Student: The target is phenylethanolamine N-methyltransferase from the fish *Sinocyclocheilus anshuiensis*, the enzyme family that turns noradrenaline into adrenaline.
Target sequence: ISSAWAEKATRLRSVVSDVLPVDVHQSFPLSPEFLPPSGADCLVSSFCLESVSHDLLSFNHALGHISSLLKKGGYLLLIGALGESFYMGAPGLYIPVVPLDESQVCASLKASGYELLQLCIYHLPPDMKVGVDDVTAVFFAKAKKV
The binder is a 76-residue miniprotein.
Starting design: MEETLLELVLDLADELEEAAEKGDFKEMLKILKLFSDIAGDDSDDIQVLIKFKDEESDDKVFVIINFGNFFLSRFS

This is the structural model for those sequences.
Amino acid sequence: ISSAWAEKATRLRSVVSDVLPVDVHQSFPLSPEFLPPSGADCLVSSFCLESVSHDLLSFNHALGHISSLLKKGGYLLLIGALGESFYMGAPGLYIPVVPLDESQVCASLKASGYELLQLCIYHLPPDMKVGVDDVTAVFFAKAKKV
Amino acid sequence: MEETLLELVLDLADELEEAAEKGDFKEMLKILKLFSDIAGDDSDDIQVLIKFKDEESDDKVFVIINFGNFFLSRFS
């Protein structure tokens, strides 16, 4: 067991107050009663926006919707897939999605009012892409809402 | 507390960046699984986790938006 990670997981679970279903294509994905008036201090999104968006416009709208939850000066940690044109949501069910590249991610973040602080790319080995999607890389972005 | 929740999340983000730079995909998956596991186990729902600090007043709030466990199954 990875002791440092287990301790961090236990601490995070111990401070969770709400787990709620959301739709990031809604203008206010979370009811204001769950947030202070200025918004959240930190927003972490993993593999959501590009997986529920069929084109760049939809991706940018979803990014804007979740960004409204974040206070000015707050941090966005955005993790997602690059080069993904589809994924298989169920046997035989292929979901078309936006195949983002690095420059599009950067442009989308700047257009949504972020200062990009870090961007990292992990290129997937070819043998990991059998049968369920065509993802080529994973990105990690840390950005500050300006 | 030596580490606030914000600092913990940012530390995990820094560790994810380090794993990506080293090409250590197993470490990347472990970090991503931590975020996924916090939000619960529902592959069809996008879930939001909210923390309210209850020590004196609610002054810090985190939102974690997760696509459930679906992502992790794509990299097996």
């Amino acid at each position: 067991i990875s002791s440092a990670w287990a301790e961090k997981a236990t601490r995070l679970r111990s401070v969770v107050s709400d787990v709620l279903p959301v739709d990031v294509h809604q203008s206010f994905p979370l009811s204001p009663e769950f947030l202070p008036p200025s918004g959240a201090d930190c927003l972490v999104s993993s593999f959501c926006l590009e997986s529920v968006s069929h084109d760049l416009l939809s991706f940018n709208h979803a990014l804007g919707h979740i960004s409204s939850l974040l206070k000015k000066g707050g941090y966005l940690l955005l993790i997602g897939a690059l080069g993904e044109s589809f994924y298989m949501g169920a046997p035989g069910l292929y979901i078309p999605v936006v195949p983002l590249d690095e420059s599009q991610v950067c442009a989308s973040l700047k257009a949504s009012g972020y200062e990009l602080l870090q961007l990292c790319i992990y290129h997937l080995p070819p043998d990991m892409k059998v049968g369920v999607d065509d993802v080529t890389a994973v990105f990690f972005a840390k950005a500050k809402k300006v | 507390m030596e580490e606030t929740l914000l600092e913990l999340v940012l530390d995990l983000a820094d560790e994810l960046e380090e794993a990506a730079e080293k090409g250590d995909f197993k470490e990347m998956l472990k970090i991503l699984k931590l975020f996924s596991d916090i939000a619960g186990d529902d592959s069809d729902d996008i879930q939001v986790l909210i923390k309210f600090k209850d020590e004196e007043s609610d002054d810090k709030v985190f939102v974690i938006i997760n696509f459930g466990n679906f992502f992790l199954s794509r990299f097996s």
How does it sit?

Tutor: Two helices, two strands and a short third helix all take part. Strand 2 of the binder lies along the target's 41–46 stretch, where Val63 and Ile65 pair backbone to backbone with target Cys42, Val44 and Ser46. Helix 1 lays leucines near target Lys8, Arg11 and Leu12, and Leu16 against target Phe140. Charge pairs surround this: binder Glu3 with target Arg11, Asp14 with Lys142, Glu15 with Lys8, and Arg74 with Asp133. Keep in mind that every pose and every change in binding here is a computer model's estimate, not a measurement.

Student: Start with L6W + I38R, one mutation in each of the first two helices. What is the expected binding outcome?

Tutor: Probably unchanged binding, so the best design so far is still the start. Leu6 has no steady target contact, and Trp6 reaches target Asp41. Ile38 gives up target Leu12 and Val16, while Arg38 lies against Val19. Perhaps the new contacts simply offset the lost ones.

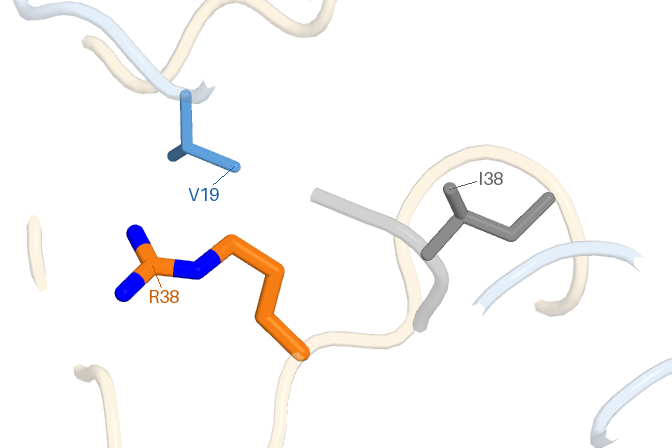
I38R with target Val19 drawn; the old side chain is gray, the new one orange and the target's residues blue. The close-ups each come from a single predicted structure, whose polar contacts are dashed; some don't hold up in repeat predictions, and the text doesn't count them.

Student: Next is E21L, late in helix 1. Indicate whether it raises, lowers, or preserves binding to the target.

Tutor: It raises it, by prediction, and E21L is carried forward. Glu21 only grazes target Cys120, whereas Leu21 rests firmly against it. A likely reason is that a greasy side chain suits this neighbor better than a charged one.

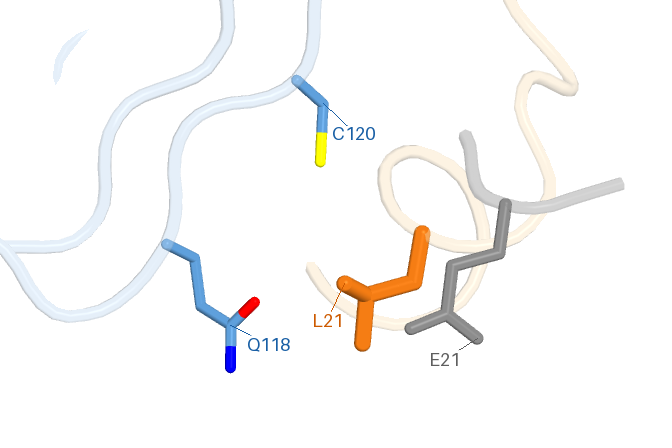
E21L beside target Gln118 and Cys120.

Student: Now V61N, in strand 2. Does it weaken the interaction between the binder and the target?

Tutor: Yes, the model expects weaker binding, so V61N is dropped. Val61 touches target Pro36 and Ala40, and Asn61 keeps only Pro36. The backbone bonds to Asp41 and Cys42 survive, so the side chain is the likelier culprit: asparagine is polar, and its neighbors here are not.

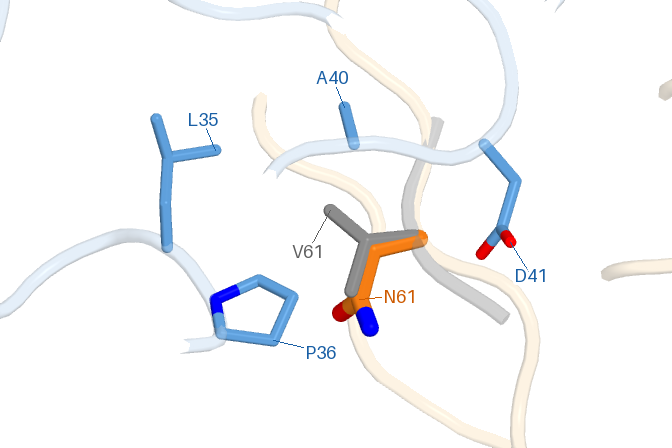
V61N with target Leu35, Pro36, Ala40 and Asp41.

Student: I'm worried L8V + Q47L might wreck binding, with one mutation in helix 1 and one in strand 1. Should I be?

Tutor: No, it seems to leave predicted binding alone, and the best design so far stands. Val8 keeps target Arg11 but loses Leu12, as expected of a shorter side chain. Gln47 sits by target Val19; Leu47 moves to Val22 and Leu30 and gains a backbone pairing with Leu20. The pair may balance out.

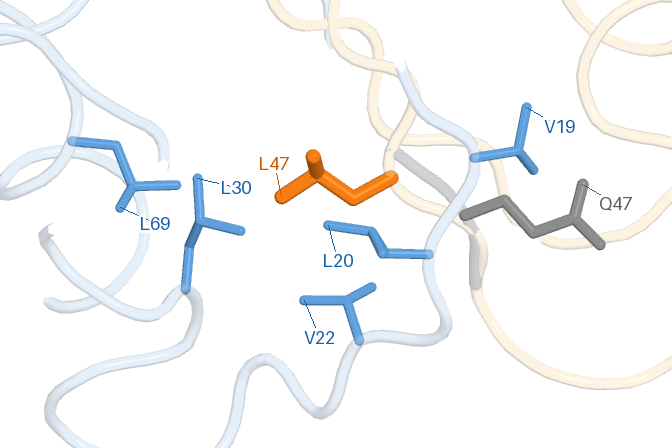
Q47L with target Val19, Leu20, Val22, Leu30 and Leu69.

Student: In a hypothetical where the best design so far acquires I50A + F71Y, in strand 1 and helix 3, which direction would binding move?

Tutor: Probably nowhere; the prediction stays flat and neither mutation is kept. Ile50 pairs with target Ser17 and Asp18 and touches Leu30 and Phe34, and Ala50 loses nearly all of that. Tyr71 still meets Tyr87 and adds hydrogen bonds to target Ser51 and Glu84, which may compensate.

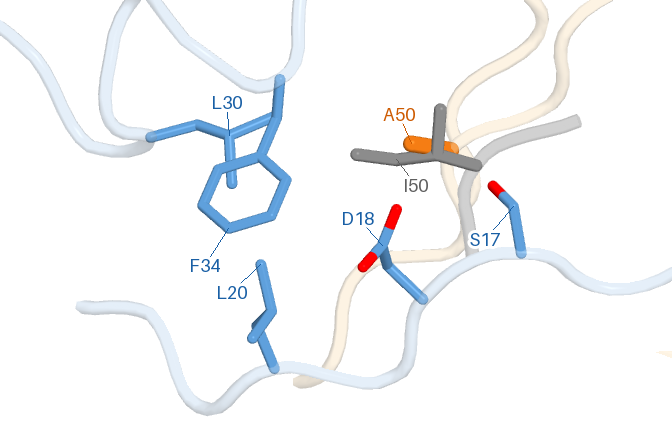
I50A with target Ser17, Asp18, Leu20, Leu30 and Phe34.

Student: What is the expected binding outcome of R74L, in helix 3?

Tutor: Probably unchanged binding, so Arg74 stays. Arg74 forms salt bridges with target Glu84 and Asp133. Leu74 gives those up and nestles against Val130 and Val132 instead. Greasy contact seems able to stand in for charge here.

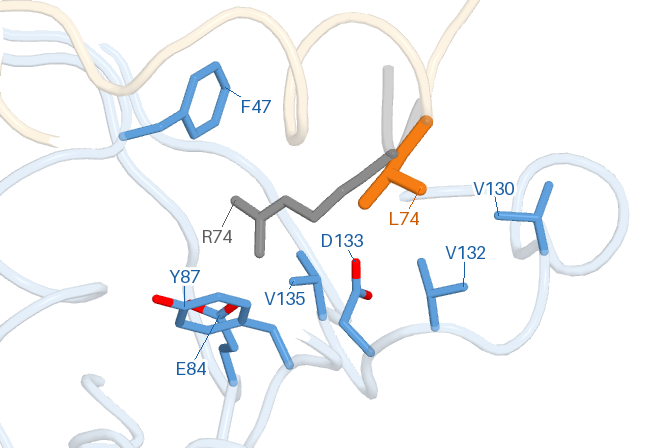
R74L with target Phe47, Glu84, Tyr87, Val130, Val132, Asp133 and Val135.

Student: Take A13F + S36Y, in helices 1 and 2. Indicate whether it raises, lowers, or preserves binding.

Tutor: The model says it raises it, and both mutations join the best design so far. Ala13 only brushes target Leu77, while Phe13 fills in against Cys42, Val44 and Leu77. Residue 36 has no steady target contact before or after. Phe13's larger greasy surface is the more visible gain, but the two were never tested apart.

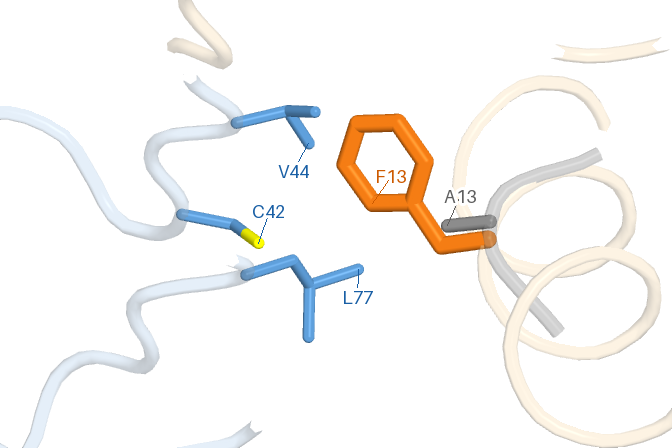
A13F with target Cys42, Val44 and Leu77.

Student: Does A20E, near the end of helix 1, weaken the interaction between the binder and the target?

Tutor: No, the interaction is predicted to be essentially unaffected, and Ala20 stays. Ala20 touches target Phe140; Glu20 leans on Ile121 and Tyr122 instead. One modest contact replaces another, which could be why little changes.

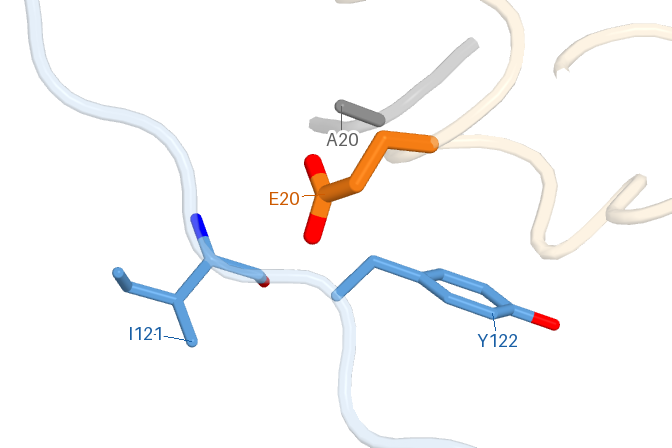
A20E with target Ile121 and Tyr122.

Student: I'm worried K51V might wreck binding, since it removes a charge from strand 1. Should I be?

Tutor: No, it should enhance it, according to the model, and Val51 is carried forward. Lys51 has a salt bridge with target Asp18 and a hydrogen bond to the backbone of Phe34. Val51 loses both, yet keeps its backbone pairing with Ser17 and Asp18 and lies against them. The contacts alone don't explain the gain.

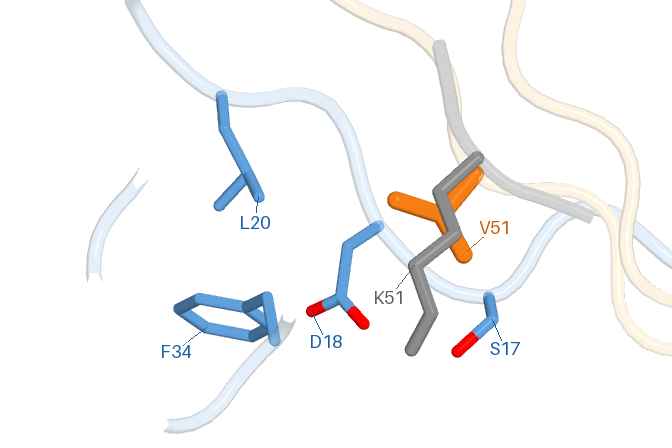
K51V with target Ser17, Asp18, Leu20 and Phe34.

Student: In a hypothetical where the best design so far acquires F75L, near the binder's C-terminus, which direction would binding move?

Tutor: Probably nowhere; predicted binding stays flat, and Phe75 remains. Phe75 touches target Met128, and the smaller Leu75 has no steady contact. That contact is apparently worth little by itself.

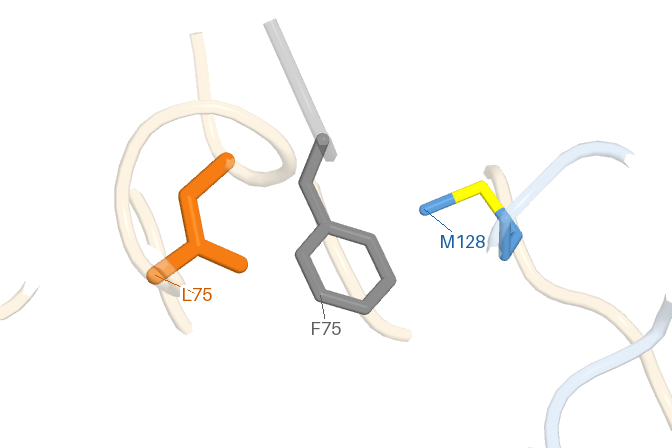
F75L with target Met128.

Student: What is the expected binding outcome of V51E + K60Q, one mutation in each strand?

Tutor: Probably unchanged binding, so neither is adopted. Glu51 keeps the backbone pairing and adds a hydrogen bond to target Ser17, but its negative charge sits near Asp18. Those effects may cancel. Gln60 keeps Lys60's backbone bonds to Asp41 and its contact with Pro36, and adds Ala40.

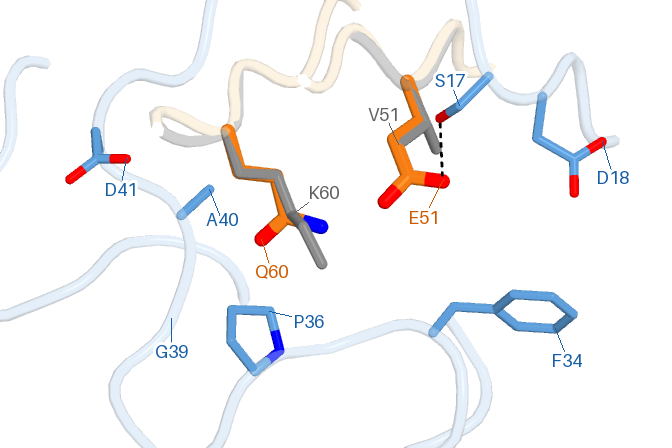
V51E + K60Q with target Ser17, Asp18, Phe34, Pro36, Gly39, Ala40 and Asp41.

Student: Now L16D + L49H, in helix 1 and strand 1. Indicate whether it raises, lowers, or preserves binding.

Tutor: It lowers it, the model predicts, and both are rejected. Leu16 rests on target Phe140, and Asp16 has no steady contact. His49 keeps the backbone pairing with Leu20 and the touch on Val22 but loses Leu30. Putting polar groups in place of greasy ones is a plausible cause, though the step can't say which mutation matters more.

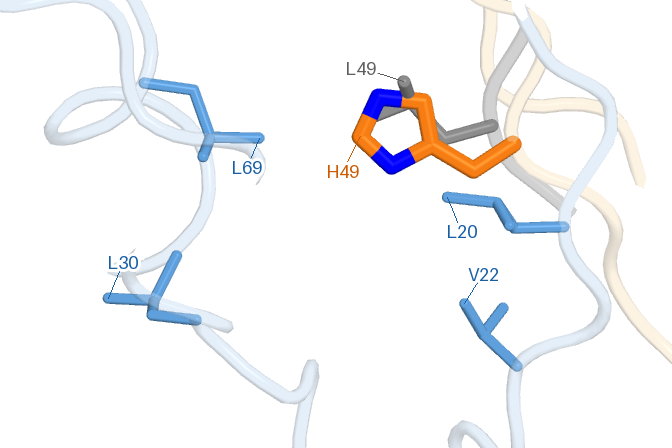
L49H with target Leu20, Val22, Leu30 and Leu69.

Student: Does L5V + I64L, in helix 1 and strand 2, weaken the interaction?

Tutor: No, the interaction is essentially unaffected by prediction, and the best design so far stands. Val5 settles on target Val15, which Leu5 only skims. Leu64 keeps the backbone pairing with Val44 and Ser46, trading Leu43 and Ile66 for Val22 and Ser45 while holding Cys48. Both swaps exchange one greasy side chain for another, which fits a flat result.

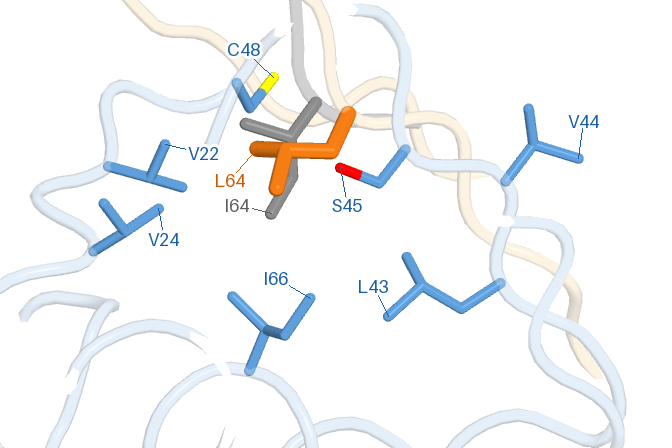
I64L with target Val22, Val24, Leu43, Val44, Ser45, Cys48 and Ile66.

Student: I'm worried Q47V might wreck binding, because Gln47 in strand 1 makes a hydrogen bond. Should I be?

Tutor: No, it seems to leave predicted binding alone, and Gln47 stays. Val47 loses the side-chain bond to the backbone of target Cys48 and the contact with Val24. It keeps the backbone pairing with Val22 and now touches that residue's side chain, which may make up the difference.

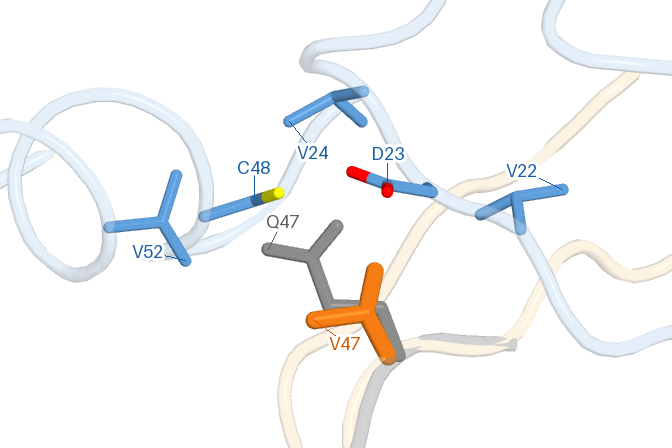
Q47V with target Val22, Asp23, Val24, Cys48 and Val52.

Student: In a hypothetical where the best design so far acquires F62W + I65V, both in strand 2, which direction would binding move?

Tutor: Probably nowhere; the model calls it flat, and neither is kept. Phe62 already touches target Leu30, Pro36, Ala40 and Leu69. The bigger Trp62 adds Phe34 and Leu35, with the same backbone pairing to Cys42 and Val44. Val65, like Ile65, meets Ser46 and Cys48 only lightly. Perhaps Phe62 fills the site well enough already.

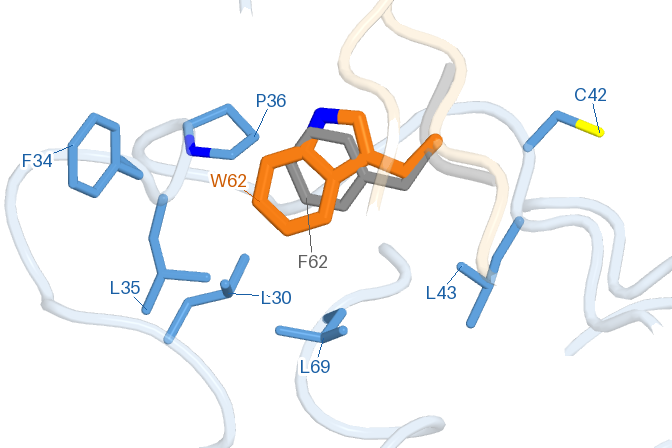
F62W with target Leu30, Phe34, Leu35, Pro36, Cys42, Leu43 and Leu69.

Student: What is the expected binding outcome of F25K + K60T, in helix 2 and strand 2?

Tutor: Probably improved binding, and both are carried forward. Phe25 touches target Tyr122 and Met128. Lys25 keeps Met128 and forms a salt bridge with Asp127, an attraction of opposite charges that may help. Thr60 keeps the backbone bonds to Asp41 and the contact with Pro36, and adds Ala40. The step doesn't separate their contributions.

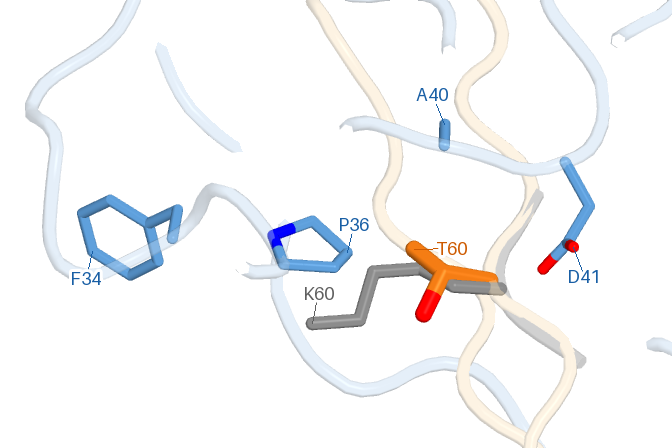
K60T with target Phe34, Pro36, Ala40 and Asp41.

Student: Next, V48I + D54E, both in strand 1. Indicate whether it raises, lowers, or preserves binding.

Tutor: It preserves it, as far as the model can tell, so the best design so far is unchanged. Ile48 skims target Val19, Leu20 and Val22 much as Val48 does, adding a light touch on Pro21. Glu54 keeps Asp54's salt bridge with target Arg11 and reaches Val15. Both mutations are conservative, in keeping with the result.

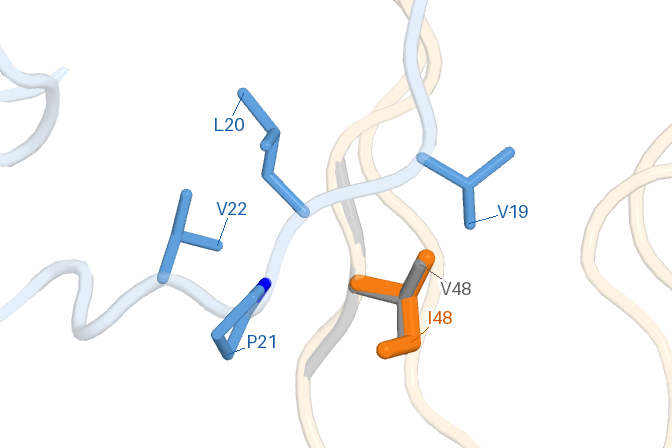
V48I with target Val19, Leu20, Pro21 and Val22.

Student: Last, does N69H, in the loop before helix 3, weaken the interaction?

Tutor: No, predicted binding is essentially unaffected, and Asn69 stays. Asn69 hydrogen-bonds to target Ser51 and the backbone of Phe47. His69 loses those bonds but gains one to Glu84, along with contacts to Ser51 and Asp133. One polar network seems to replace another.

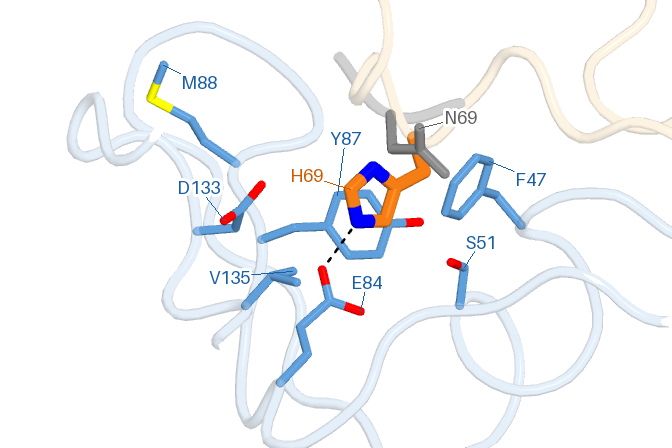
N69H with target Phe47, Ser51, Glu84, Tyr87, Met88, Asp133 and Val135.

Student: So which design comes out on top?

Tutor: The one carrying E21L, A13F + S36Y, K51V and F25K + K60T. Its predicted binding is far better than the start's, with a confidently modelled interface.
Final design: MEETLLELVLDLFDELEEAALKGDKKEMLKILKLFYDIAGDDSDDIQVLIVFKDEESDDTVFVIINFGNFFLSRFS

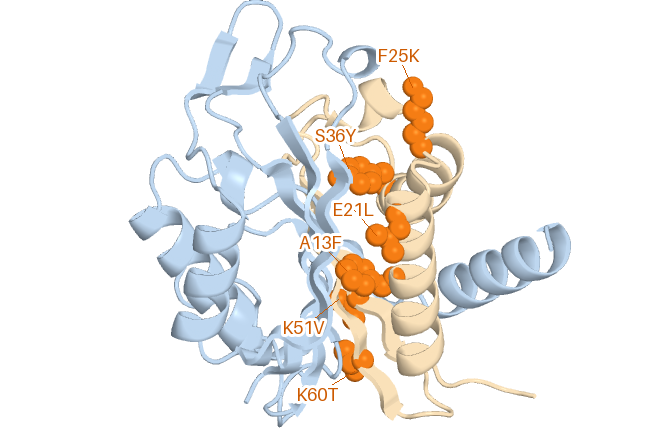
The whole final complex, with the target pale blue, the binder pale orange and the side chains that differ from the start shown as orange spheres.

Student: What does this target want from a binder?

Tutor: The predictions favor a greasy helix 1. Leucine at 21, against target Cys120, has the clearest support, because it was tested alone. Phenylalanine at 13, now against target Leu77, Ile79 and Phe140, looks useful, but it arrived with S36Y. Leucine at 16 also seems worth keeping, though its loss was tested only alongside L49H.

In the strands, backbone pairing with target residues 17–22 and 41–46 runs through the whole interface. Position 61 favors valine over polar asparagine, even with that pairing intact. Position 62 holds a large aromatic, and tryptophan appears to do no better than phenylalanine. At 51, valine beats lysine, so a salt bridge isn't automatically an advantage.

Charge fits best at the rim, opposite its partner: an acid at 54 for target Arg11, and perhaps lysine at 25 for Asp127, though that one came with K60T. Arg74's salt bridge looks replaceable. Positions 20, 47, 69 and 75 tolerate the changes tried. Above all, avoid putting polar side chains where the target offers only greasy neighbors.